# Nanobody substitutions against a BON domain-containing protein

Target, a BON domain-containing protein: MSEINVSAEDGYEPGLYEIRLKGHLDTRWADQFEGMSFTHESDGTTLLSGLVADQAALHGMLRKVRDLVLPLVSVIQVDRKQVED

Starting nanobody, numbered sequentially rather than by an antibody scheme: QVQLVESGGGVVQAGGSLRLSCAASGSLENVVIYAWYRQAPGNVRRLVAAISANGRYANYEDSVRGRFTISRDNAENTVSLQMNSLKPEDTAIYYCNVIRRDPITRRYYDSWGQGTQVTVSS

Predicted complex (target, then binder):
Amino acid sequence: MSEINVSAEDGYEPGLYEIRLKGHLDTRWADQFEGMSFTHESDGTTLLSGLVADQAALHGMLRKVRDLVLPLVSVIQVDRKQVED
Amino acid sequence: QVQLVESGGGVVQAGGSLRLSCAASGSLENVVIYAWYRQAPGNVRRLVAAISANGRYANYEDSVRGRFTISRDNAENTVSLQMNSLKPEDTAIYYCNVIRRDPITRRYYDSWGQGTQVTVSS
Repeated sequence: MSEINVSAEDGYEPGLYEIRLKGHLDTRWADQFEGMSFTHESDGTTLLSGLVADQAALHGMLRKVRDLVLPLVSVIQVDRKQVED
Repeated sequence: QVQLVESGGGVVQAGGSLRLSCAASGSLENVVIYAWYRQAPGNVRRLVAAISANGRYANYEDSVRGRFTISRDNAENTVSLQMNSLKPEDTAIYYCNVIRRDPITRRYYDSWGQGTQVTVSS
């Protein structure tokens, strides 16, 4: 039996990423993270959220994060729910 | 709790331009991303462009880069897609999308519009 090897799951869809930093990022610096929306959390962290097109874009974003003085706490790809009832 | 209404679709000759608009209403204070997707017949819905809620991040599918511009109007709660140098392969249903983050549960939710048809004739 021959199988078609074309996969619709080649991973070209953008992922929603959440990047957490220890400390509150000054809004002037947040603007340099193009496309990220940010929230200052009550636990003293800053949360950046955004769509990242591919792995190259993710690495570019993380390089910008590395240049900050605030420690990186986590990077996760988050699931999205359809509609809240 | 977010309603999205697209407009601006239609039939246009190759090389022409259209401007799509998406009016957002409802609970918008927790929106993190506005986006446009498109779905051609027989294909999955694919991201065309996205912009952060603050209007600074824009990302584009490679085939539209330089031709399409996503923008956000804070005063009107709209997101727009200016489409220039249109080609027949841009023919698709275009969907507005919003992603918001519930600050209590920390979960992310998609909201979608009904779609607007763009047809580019040669």

All structures and binding effects here are computed, not measured.

## Trial 1: Ile99Leu, Asp110Tyr

Does the Ile99Leu/Asp110Tyr variant show enhanced predicted affinity over the starting design?

Prediction: No, comparable. In CDR3, Leu99 keeps target Leu16 but trades Leu51 and Arg80 for Val83. Tyr110 gives up the salt bridge to target Arg80 and lies against Ile4 and Val83. The nanobody shifts, and its backbone pairing moves from target Lys81 to Glu84, perhaps an even exchange. The starting design remains the running best.

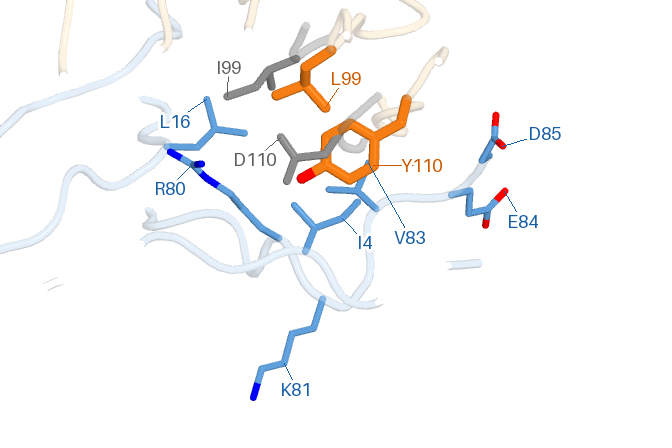
Asp110Tyr and Ile99Leu near target Leu16, Arg80 and Val83, with old side chains gray, new ones orange and target residues blue. Throughout, dashed lines are the polar contacts of just the one model drawn; a bond that most other predictions lack is treated as absent in the text.

## Trial 2: Ile33Asn, Arg56Lys, Tyr57Arg

Does the Ile33Asn/Arg56Lys/Tyr57Arg variant gain or lose predicted affinity?

Prediction: Neither; it is about unchanged. Asn33 in CDR1 adds hydrogen bonds to the target backbone at Gly35 and Leu51. In CDR2, Arg57 bonds to the backbone of target Asp31, while position 56 still has no lasting contact. Binder Ala53 loses its hydrogen bond to target Ser37, possibly offsetting the gains. Nothing is kept.

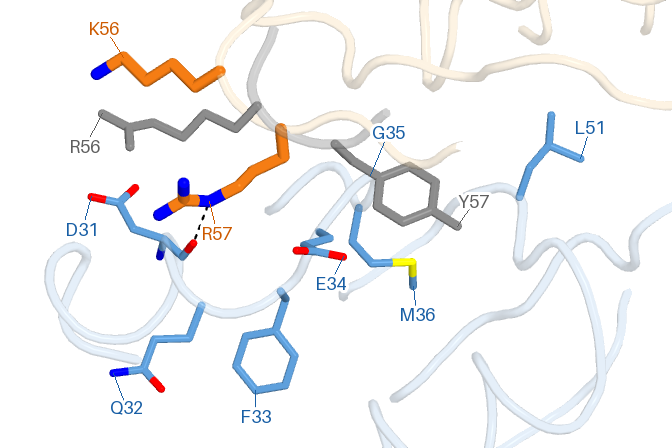
Tyr57Arg and Arg56Lys near target Asp31, Glu34 and Gly35.

## Trial 3: Arg106Thr, Ser111Tyr

Is the Arg106Thr/Ser111Tyr variant a weaker or stronger partner in the model?

Prediction: Apparently neither. Thr106 removes a CDR3 positive charge near target Arg20, and Tyr111 rests on target Val83, where serine only grazed Gln82. Both changes look chemically favorable, and the contacts do not explain the tie. Neither is kept.

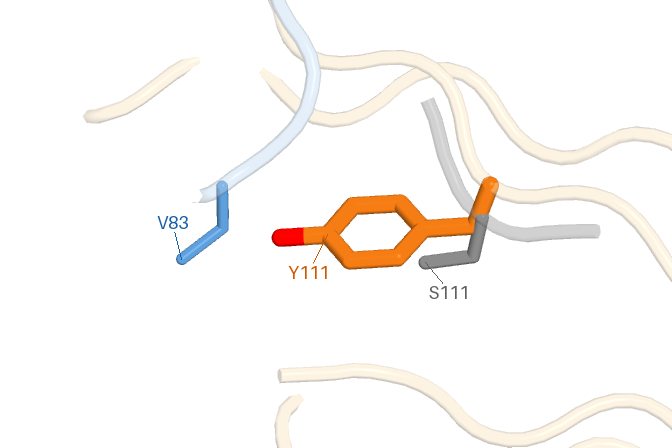
Ser111Tyr beside target Val83.

## Trial 4: Tyr108Pro, Tyr109Asp

Which tag fits the Tyr108Pro/Tyr109Asp variant: better, worse or tie?

Prediction: Worse, by far. In the running best, Tyr108 of CDR3 covers target Leu16, Glu18, Ser49 and Val78, hydrogen-bonds to Glu18 and Ser49, and pairs its backbone with Lys81. Tyr109 lies along target Lys81, Val83 and Glu84. The variant has no reliable docked position and is dropped. Losing the aromatic rings is a plausible cause, and proline also lacks a backbone NH.

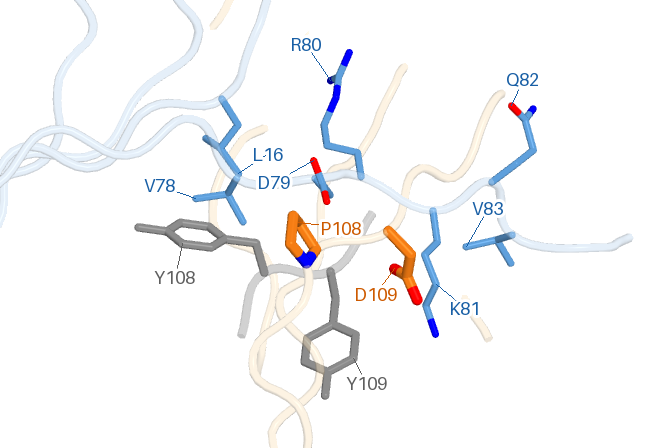
Tyr108Pro and Tyr109Asp near target Leu16, Val78, Lys81 and Val83.

## Trial 5: Val32Asn, Tyr109Lys

Does the Val32Asn/Tyr109Lys variant show enhanced predicted affinity over the running best?

Prediction: No, diminished. The backbone of Val32 in CDR1 had bonded to target Ser37, and Tyr109 had covered target Lys81, Val83 and Glu84. The variant cannot be placed with confidence, so contacts cannot show which substitution is responsible. Both are discarded.

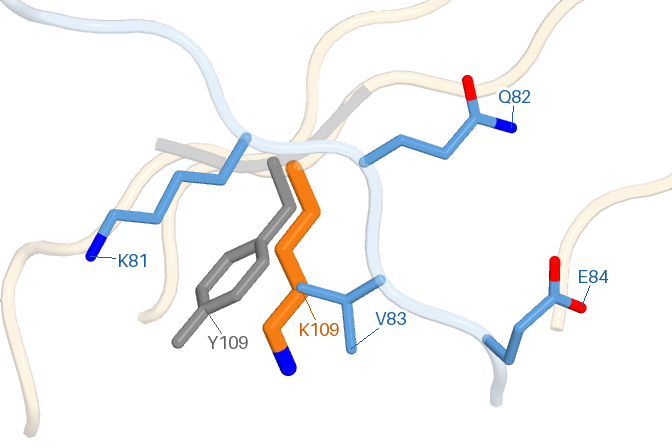
Tyr109Lys near target Lys81, Val83 and Glu84.

## Trial 6: Arg56Tyr, Tyr108Val

Does the Arg56Tyr/Tyr108Val variant gain or lose predicted affinity?

Prediction: It loses a great deal. No dependable binding arrangement emerges. Binder Arg56 had no stable contact to lose, so suspicion falls on Val108, which is short and has no hydroxyl to offer target Glu18. The pair is dropped.

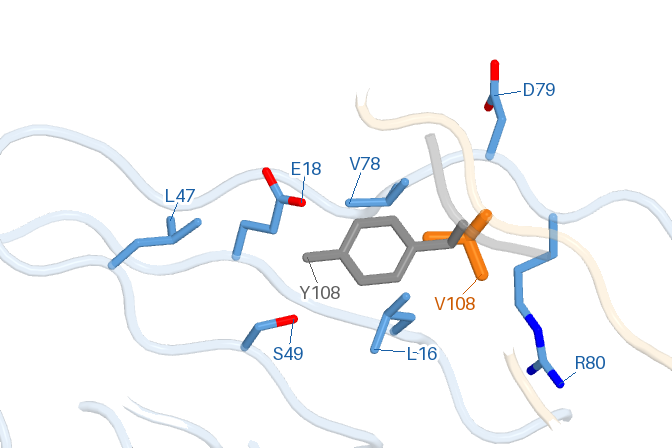
Tyr108Val near target Leu16, Glu18, Ser49 and Val78.

## Trial 7: Tyr108Met, Tyr109Arg

Is the Tyr108Met/Tyr109Arg variant a weaker or stronger partner in the model?

Prediction: Much weaker, it appears. Again the docking is uncertain. Methionine is long and hydrophobic but lacks tyrosine's flat ring and hydroxyl, so target Leu16 and Glu18 may need more than nonpolar bulk. Arg109 could share the blame, and neither is kept.

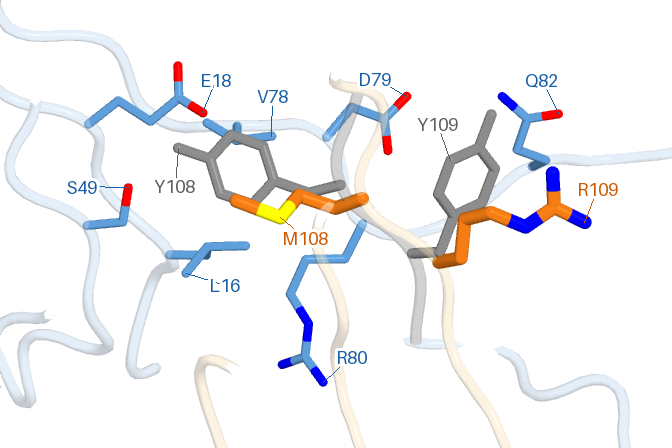
Tyr108Met and Tyr109Arg near target Leu16, Glu18 and Val78.

## Trial 8: Arg56Glu, Arg100Lys, Arg106Gly

Is the Arg56Glu/Arg100Lys/Arg106Gly variant better, worse or tied?

Prediction: Tied. None of the new residues holds on to the target. CDR3 loses the salt bridge from Arg100 to target Glu84, but also the charge clash between Arg106 and target Arg20. These effects may cancel or simply be minor. The running best stands.

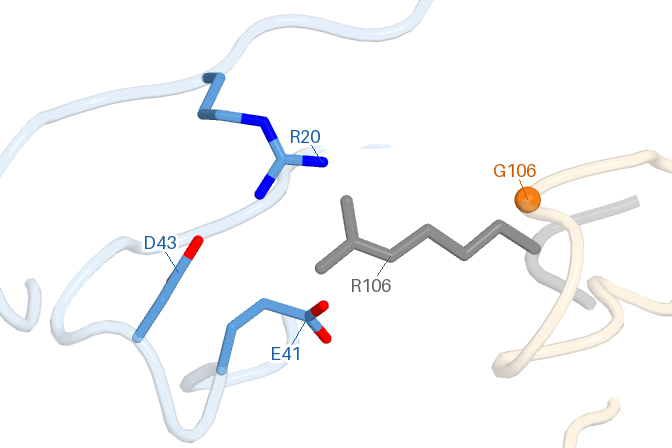
Arg106Gly near target Arg20, Glu41 and Asp43.

## Trial 9: Tyr57Arg, Asp110Glu

Does the Tyr57Arg/Asp110Glu variant show enhanced predicted affinity over the running best?

Prediction: Yes, enhanced. Tyr57 only leaned on target Glu34. Arg57 also reaches target Phe38, forms a salt bridge with Asp31 and bonds to the Met36 backbone, a good match for this acidic patch. Glu110 adds contact with target Gln82 and stays against Arg80, though without the salt bridge here. Arg57 was also part of the tie in trial 2, so it cannot take sole credit. Both substitutions enter the running best.

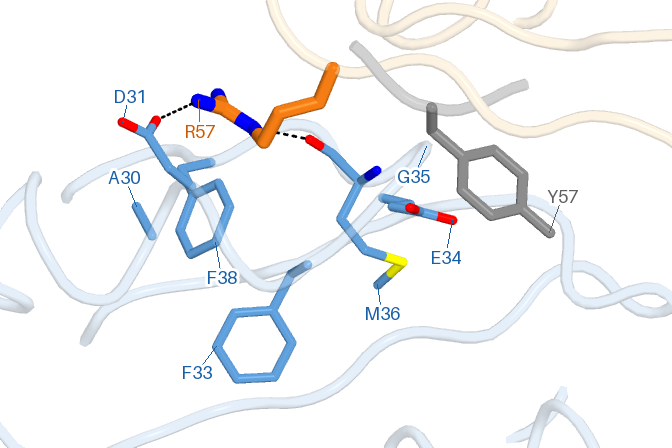
Tyr57Arg near target Asp31, Glu34, Met36 and Phe38.

## Trial 10: Asn59Leu, Arg106Lys

Does the Asn59Leu/Arg106Lys variant gain or lose predicted affinity?

Prediction: Neither; it holds about level. Leu59 in CDR2 meets target Leu51, where asparagine met Glu34. Lys106 replaces repulsion from target Arg20 with a salt bridge to Glu41. However, the nanobody shifts and Tyr108 loses its backbone pairing with target Lys81, which may cancel any benefit. Neither is kept.

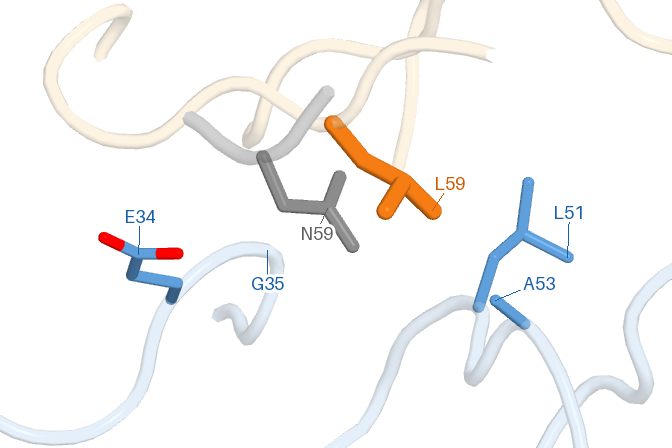
Asn59Leu near target Glu34, Gly35 and Leu51.

## Trial 11: Ile33Asn, Asn59Leu

Is the Ile33Asn/Asn59Leu variant a weaker or stronger partner in the model?

Prediction: Apparently neither. Asn33 keeps target Leu51 but loses Gly50, without the backbone hydrogen bonds of trial 2. Leu59 only brushes the surface around target Glu34. Binder Val32 gains contact with target Ser49 as Tyr108 loses its hydrogen bond there. The running best is unchanged.

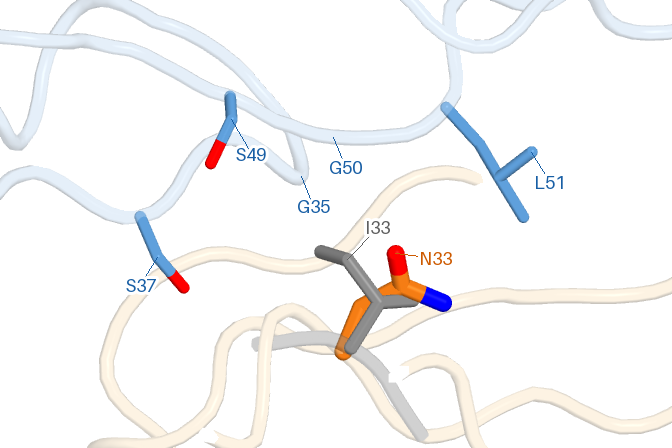
Ile33Asn near target Gly35, Gly50 and Leu51.

## Trial 12: Ala53Gly, Arg107Glu

Which tag fits the Ala53Gly/Arg107Glu variant: better, worse or tie?

Prediction: Better. Arg107 in CDR3 sat near the like charge of target Lys81, and Glu107 forms a salt bridge with it. Gly53 in CDR2 only skims target Ser37, where alanine made a backbone hydrogen bond. Turning repulsion into attraction is the likelier explanation, although it is not tested alone. Both substitutions are carried forward.

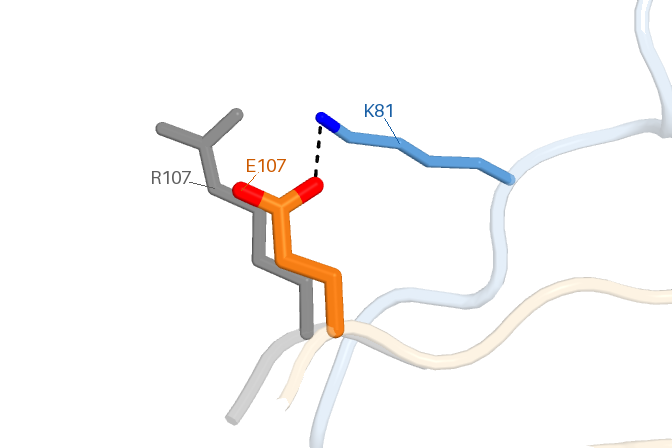
Arg107Glu beside target Lys81.

## Trial 13: Arg57Ala, Ile99Phe, Tyr109Ser

Does the Arg57Ala/Ile99Phe/Tyr109Ser variant show enhanced predicted affinity over the running best?

Prediction: No, greatly diminished. Ala57 touches only target Glu34, giving up arginine's salt bridge to Asp31 and contacts with Ala30 and Phe38. Phe99 meets the same target residues as isoleucine: Leu16, Leu51 and Arg80. Ser109 loses tyrosine's contact with target Lys81. The shortened side chains may together cost too much, and all three substitutions are dropped.

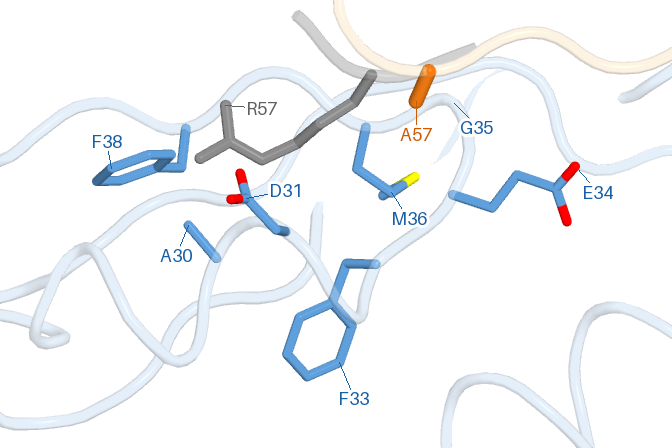
Arg57Ala near target Ala30, Asp31, Glu34 and Phe38.

## Trial 14: Ile33Asn, Tyr109Lys

Does the Ile33Asn/Tyr109Lys variant gain or lose predicted affinity?

Prediction: It loses heavily. Asn33 bonds to the target backbone at Gly35 and Leu51, and Lys109 lies on target Val83, where tyrosine lay on Lys81. Binder Leu47, Ser52 and Tyr108 lose interactions with target Leu51, Ser37 and Ser49, respectively. Similar losses accompanied the tie in trial 11, so they do not explain so large a drop. The pair is set aside.

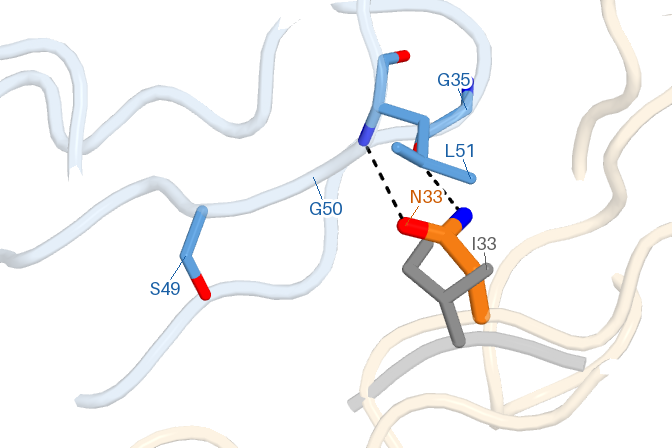
Ile33Asn near target Gly35, Ser49 and Leu51.

## Trial 15: Gly53Ala, Glu110Asp

Is the Gly53Ala/Glu110Asp variant a weaker or stronger partner in the model?

Prediction: Weaker, it appears. Both positions revert to their starting residues, and Ala53 regains its backbone bond to target Ser37. In the running best, Glu110 now forms a salt bridge with target Arg80, as Asp110 does too. The shorter aspartate, however, loses a hydrogen bond to target Gln82 and backbone pairing with Val83, suggesting that reach matters. Gly53 and Glu110 stay.

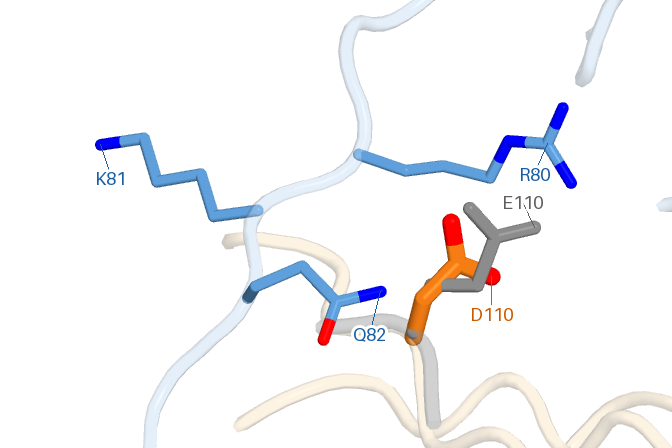
Glu110Asp near target Arg80, Lys81 and Gln82.

## Trial 16: Ile33Leu, Ala50Tyr, Tyr109Glu

Is the Ile33Leu/Ala50Tyr/Tyr109Glu variant better, worse or tied?

Prediction: Worse. Tyr50 in CDR2 reaches target Gly35 and Leu51 and bonds to the latter's backbone, where alanine hardly made contact. But Leu33 loses target Gly50, binder Ile99 loses target Leu51, and position 109 trades target Lys81 for Val83. The bulky tyrosine may disturb the fit around target Leu51, though its effect is not isolated. Nothing is kept.

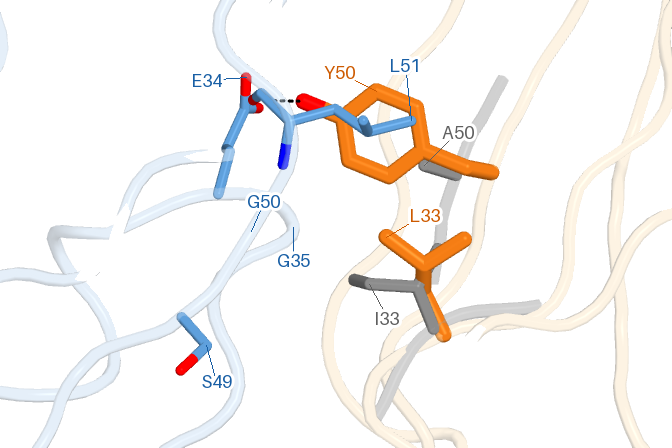
Ile33Leu and Ala50Tyr near target Gly35, Gly50 and Leu51.

## Trial 17: Arg57Met, Tyr108Trp

Does the Arg57Met/Tyr108Trp variant show enhanced predicted affinity over the running best?

Prediction: No, diminished. Met57 touches target Asp31 and Glu34 but has no charge for a salt bridge. Trp108 preserves tyrosine's packing and its bonds to target Glu18 and Lys81, losing the bond to Ser49. An aromatic ring seems to preserve the docking better than proline, valine or methionine, and the decline could come from either substitution. Both are dropped.

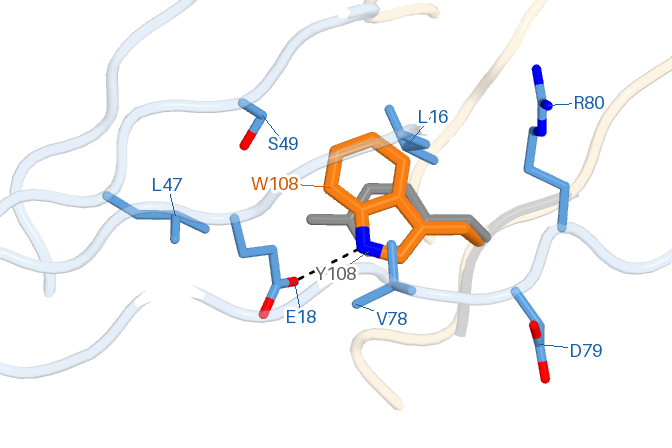
Tyr108Trp near target Leu16, Glu18, Ser49 and Val78.

## Trial 18: Ile33Asn, Asn59Leu, Ser111Tyr

Does the Ile33Asn/Asn59Leu/Ser111Tyr variant gain or lose predicted affinity?

Prediction: It gains. Asn33 bonds to the target backbone at Gly35 and Leu51, Leu59 extends asparagine's contact with target Glu34 to Gly35, and Tyr111 settles on target Val83, which serine scarcely reached. Binder Tyr108 loses its hydrogen bond to target Ser49, so that bond seems dispensable. Each substitution has appeared in a tie before, suggesting that the benefit depends on their combination or on the changes kept since. All three join the running best.

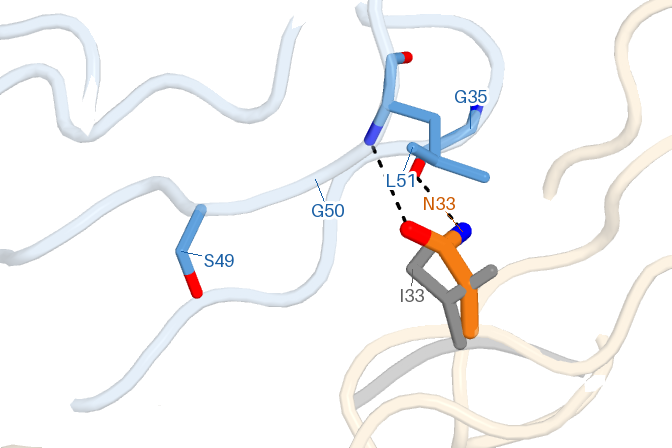
Ile33Asn near target Gly35, Gly50 and Leu51.

## Trial 19: Asn54Asp, Tyr109Lys

Is the Asn54Asp/Tyr109Lys variant a weaker or stronger partner in the model?

Prediction: Stronger, it appears. Position 54 in CDR2 makes no lasting target contact before or after, and Lys109 keeps target Val83 while losing Lys81. The gains lie elsewhere, in salt bridges from binder Arg56 to target Asp31 and binder Arg101 to target Glu41. Asp54 might help arrange CDR2, but the contacts leave it unclear why Lys109 fares well here and poorly in trials 5 and 14. Both are kept.

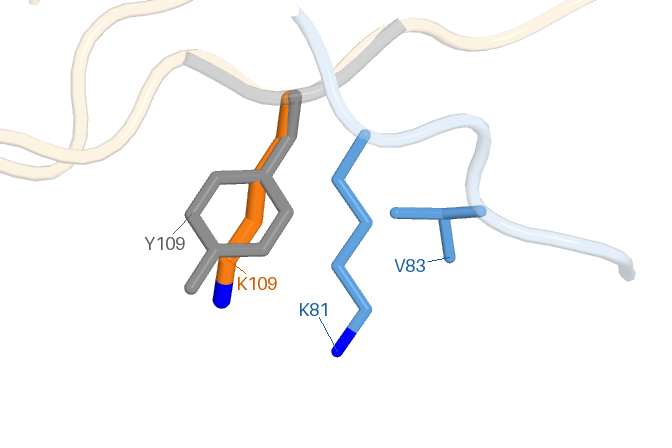
Tyr109Lys near target Lys81 and Val83.

## The resulting design

The trial 19 variant is the overall best, predicted to bind far better than the start and with a confidently modelled interface. It carries Ile33Asn, Ala53Gly, Asn54Asp, Tyr57Arg, Asn59Leu, Arg107Glu, Tyr109Lys, Asp110Glu and Ser111Tyr.

Its sequence: QVQLVESGGGVVQAGGSLRLSCAASGSLENVVNYAWYRQAPGNVRRLVAAISGDGRRALYEDSVRGRFTISRDNAENTVSLQMNSLKPEDTAIYYCNVIRRDPITREYKEYWGQGTQVTVSS

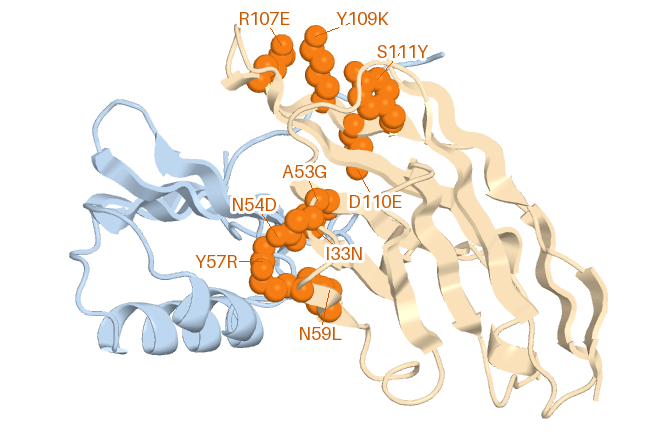
The whole final complex, with the target pale blue, the binder pale orange and side chains that differ from the start as orange spheres.

## What this target wants from a binder

The predictions favor a CDR3 anchored by Tyr108, with its ring over target Leu16 and Val78, a hydrogen bond to Glu18 and backbone pairing with Lys81. Beside it, hydrophobic Ile99 covers target Leu16 and Leu51, and Tyr111 covers target Val83.

They also favor matched charges: glutamates at binder positions 107 and 110 toward target Lys81 and Arg80, arginines at 56 and 57 toward target Asp31, and Arg101 toward target Glu18 and Glu41. The Glu107 salt bridge appears when that residue is introduced, but does not persist in the final model.

Exposed target backbone at Gly35 and Leu51 can take hydrogen bonds from binder Asn33, while the binder backbone at 32 and 53 bonds to target Ser37. The value of Asn33, Leu59, Lys109 and Tyr111 seems to depend on the surrounding sequence, and changes at binder position 106 appear only in ties.

The predictions argue against replacing binder Tyr108, especially with a nonaromatic residue, removing the charge of Arg57, or shortening Glu110. Every trial changes several residues, so these preferences are inferences from combinations.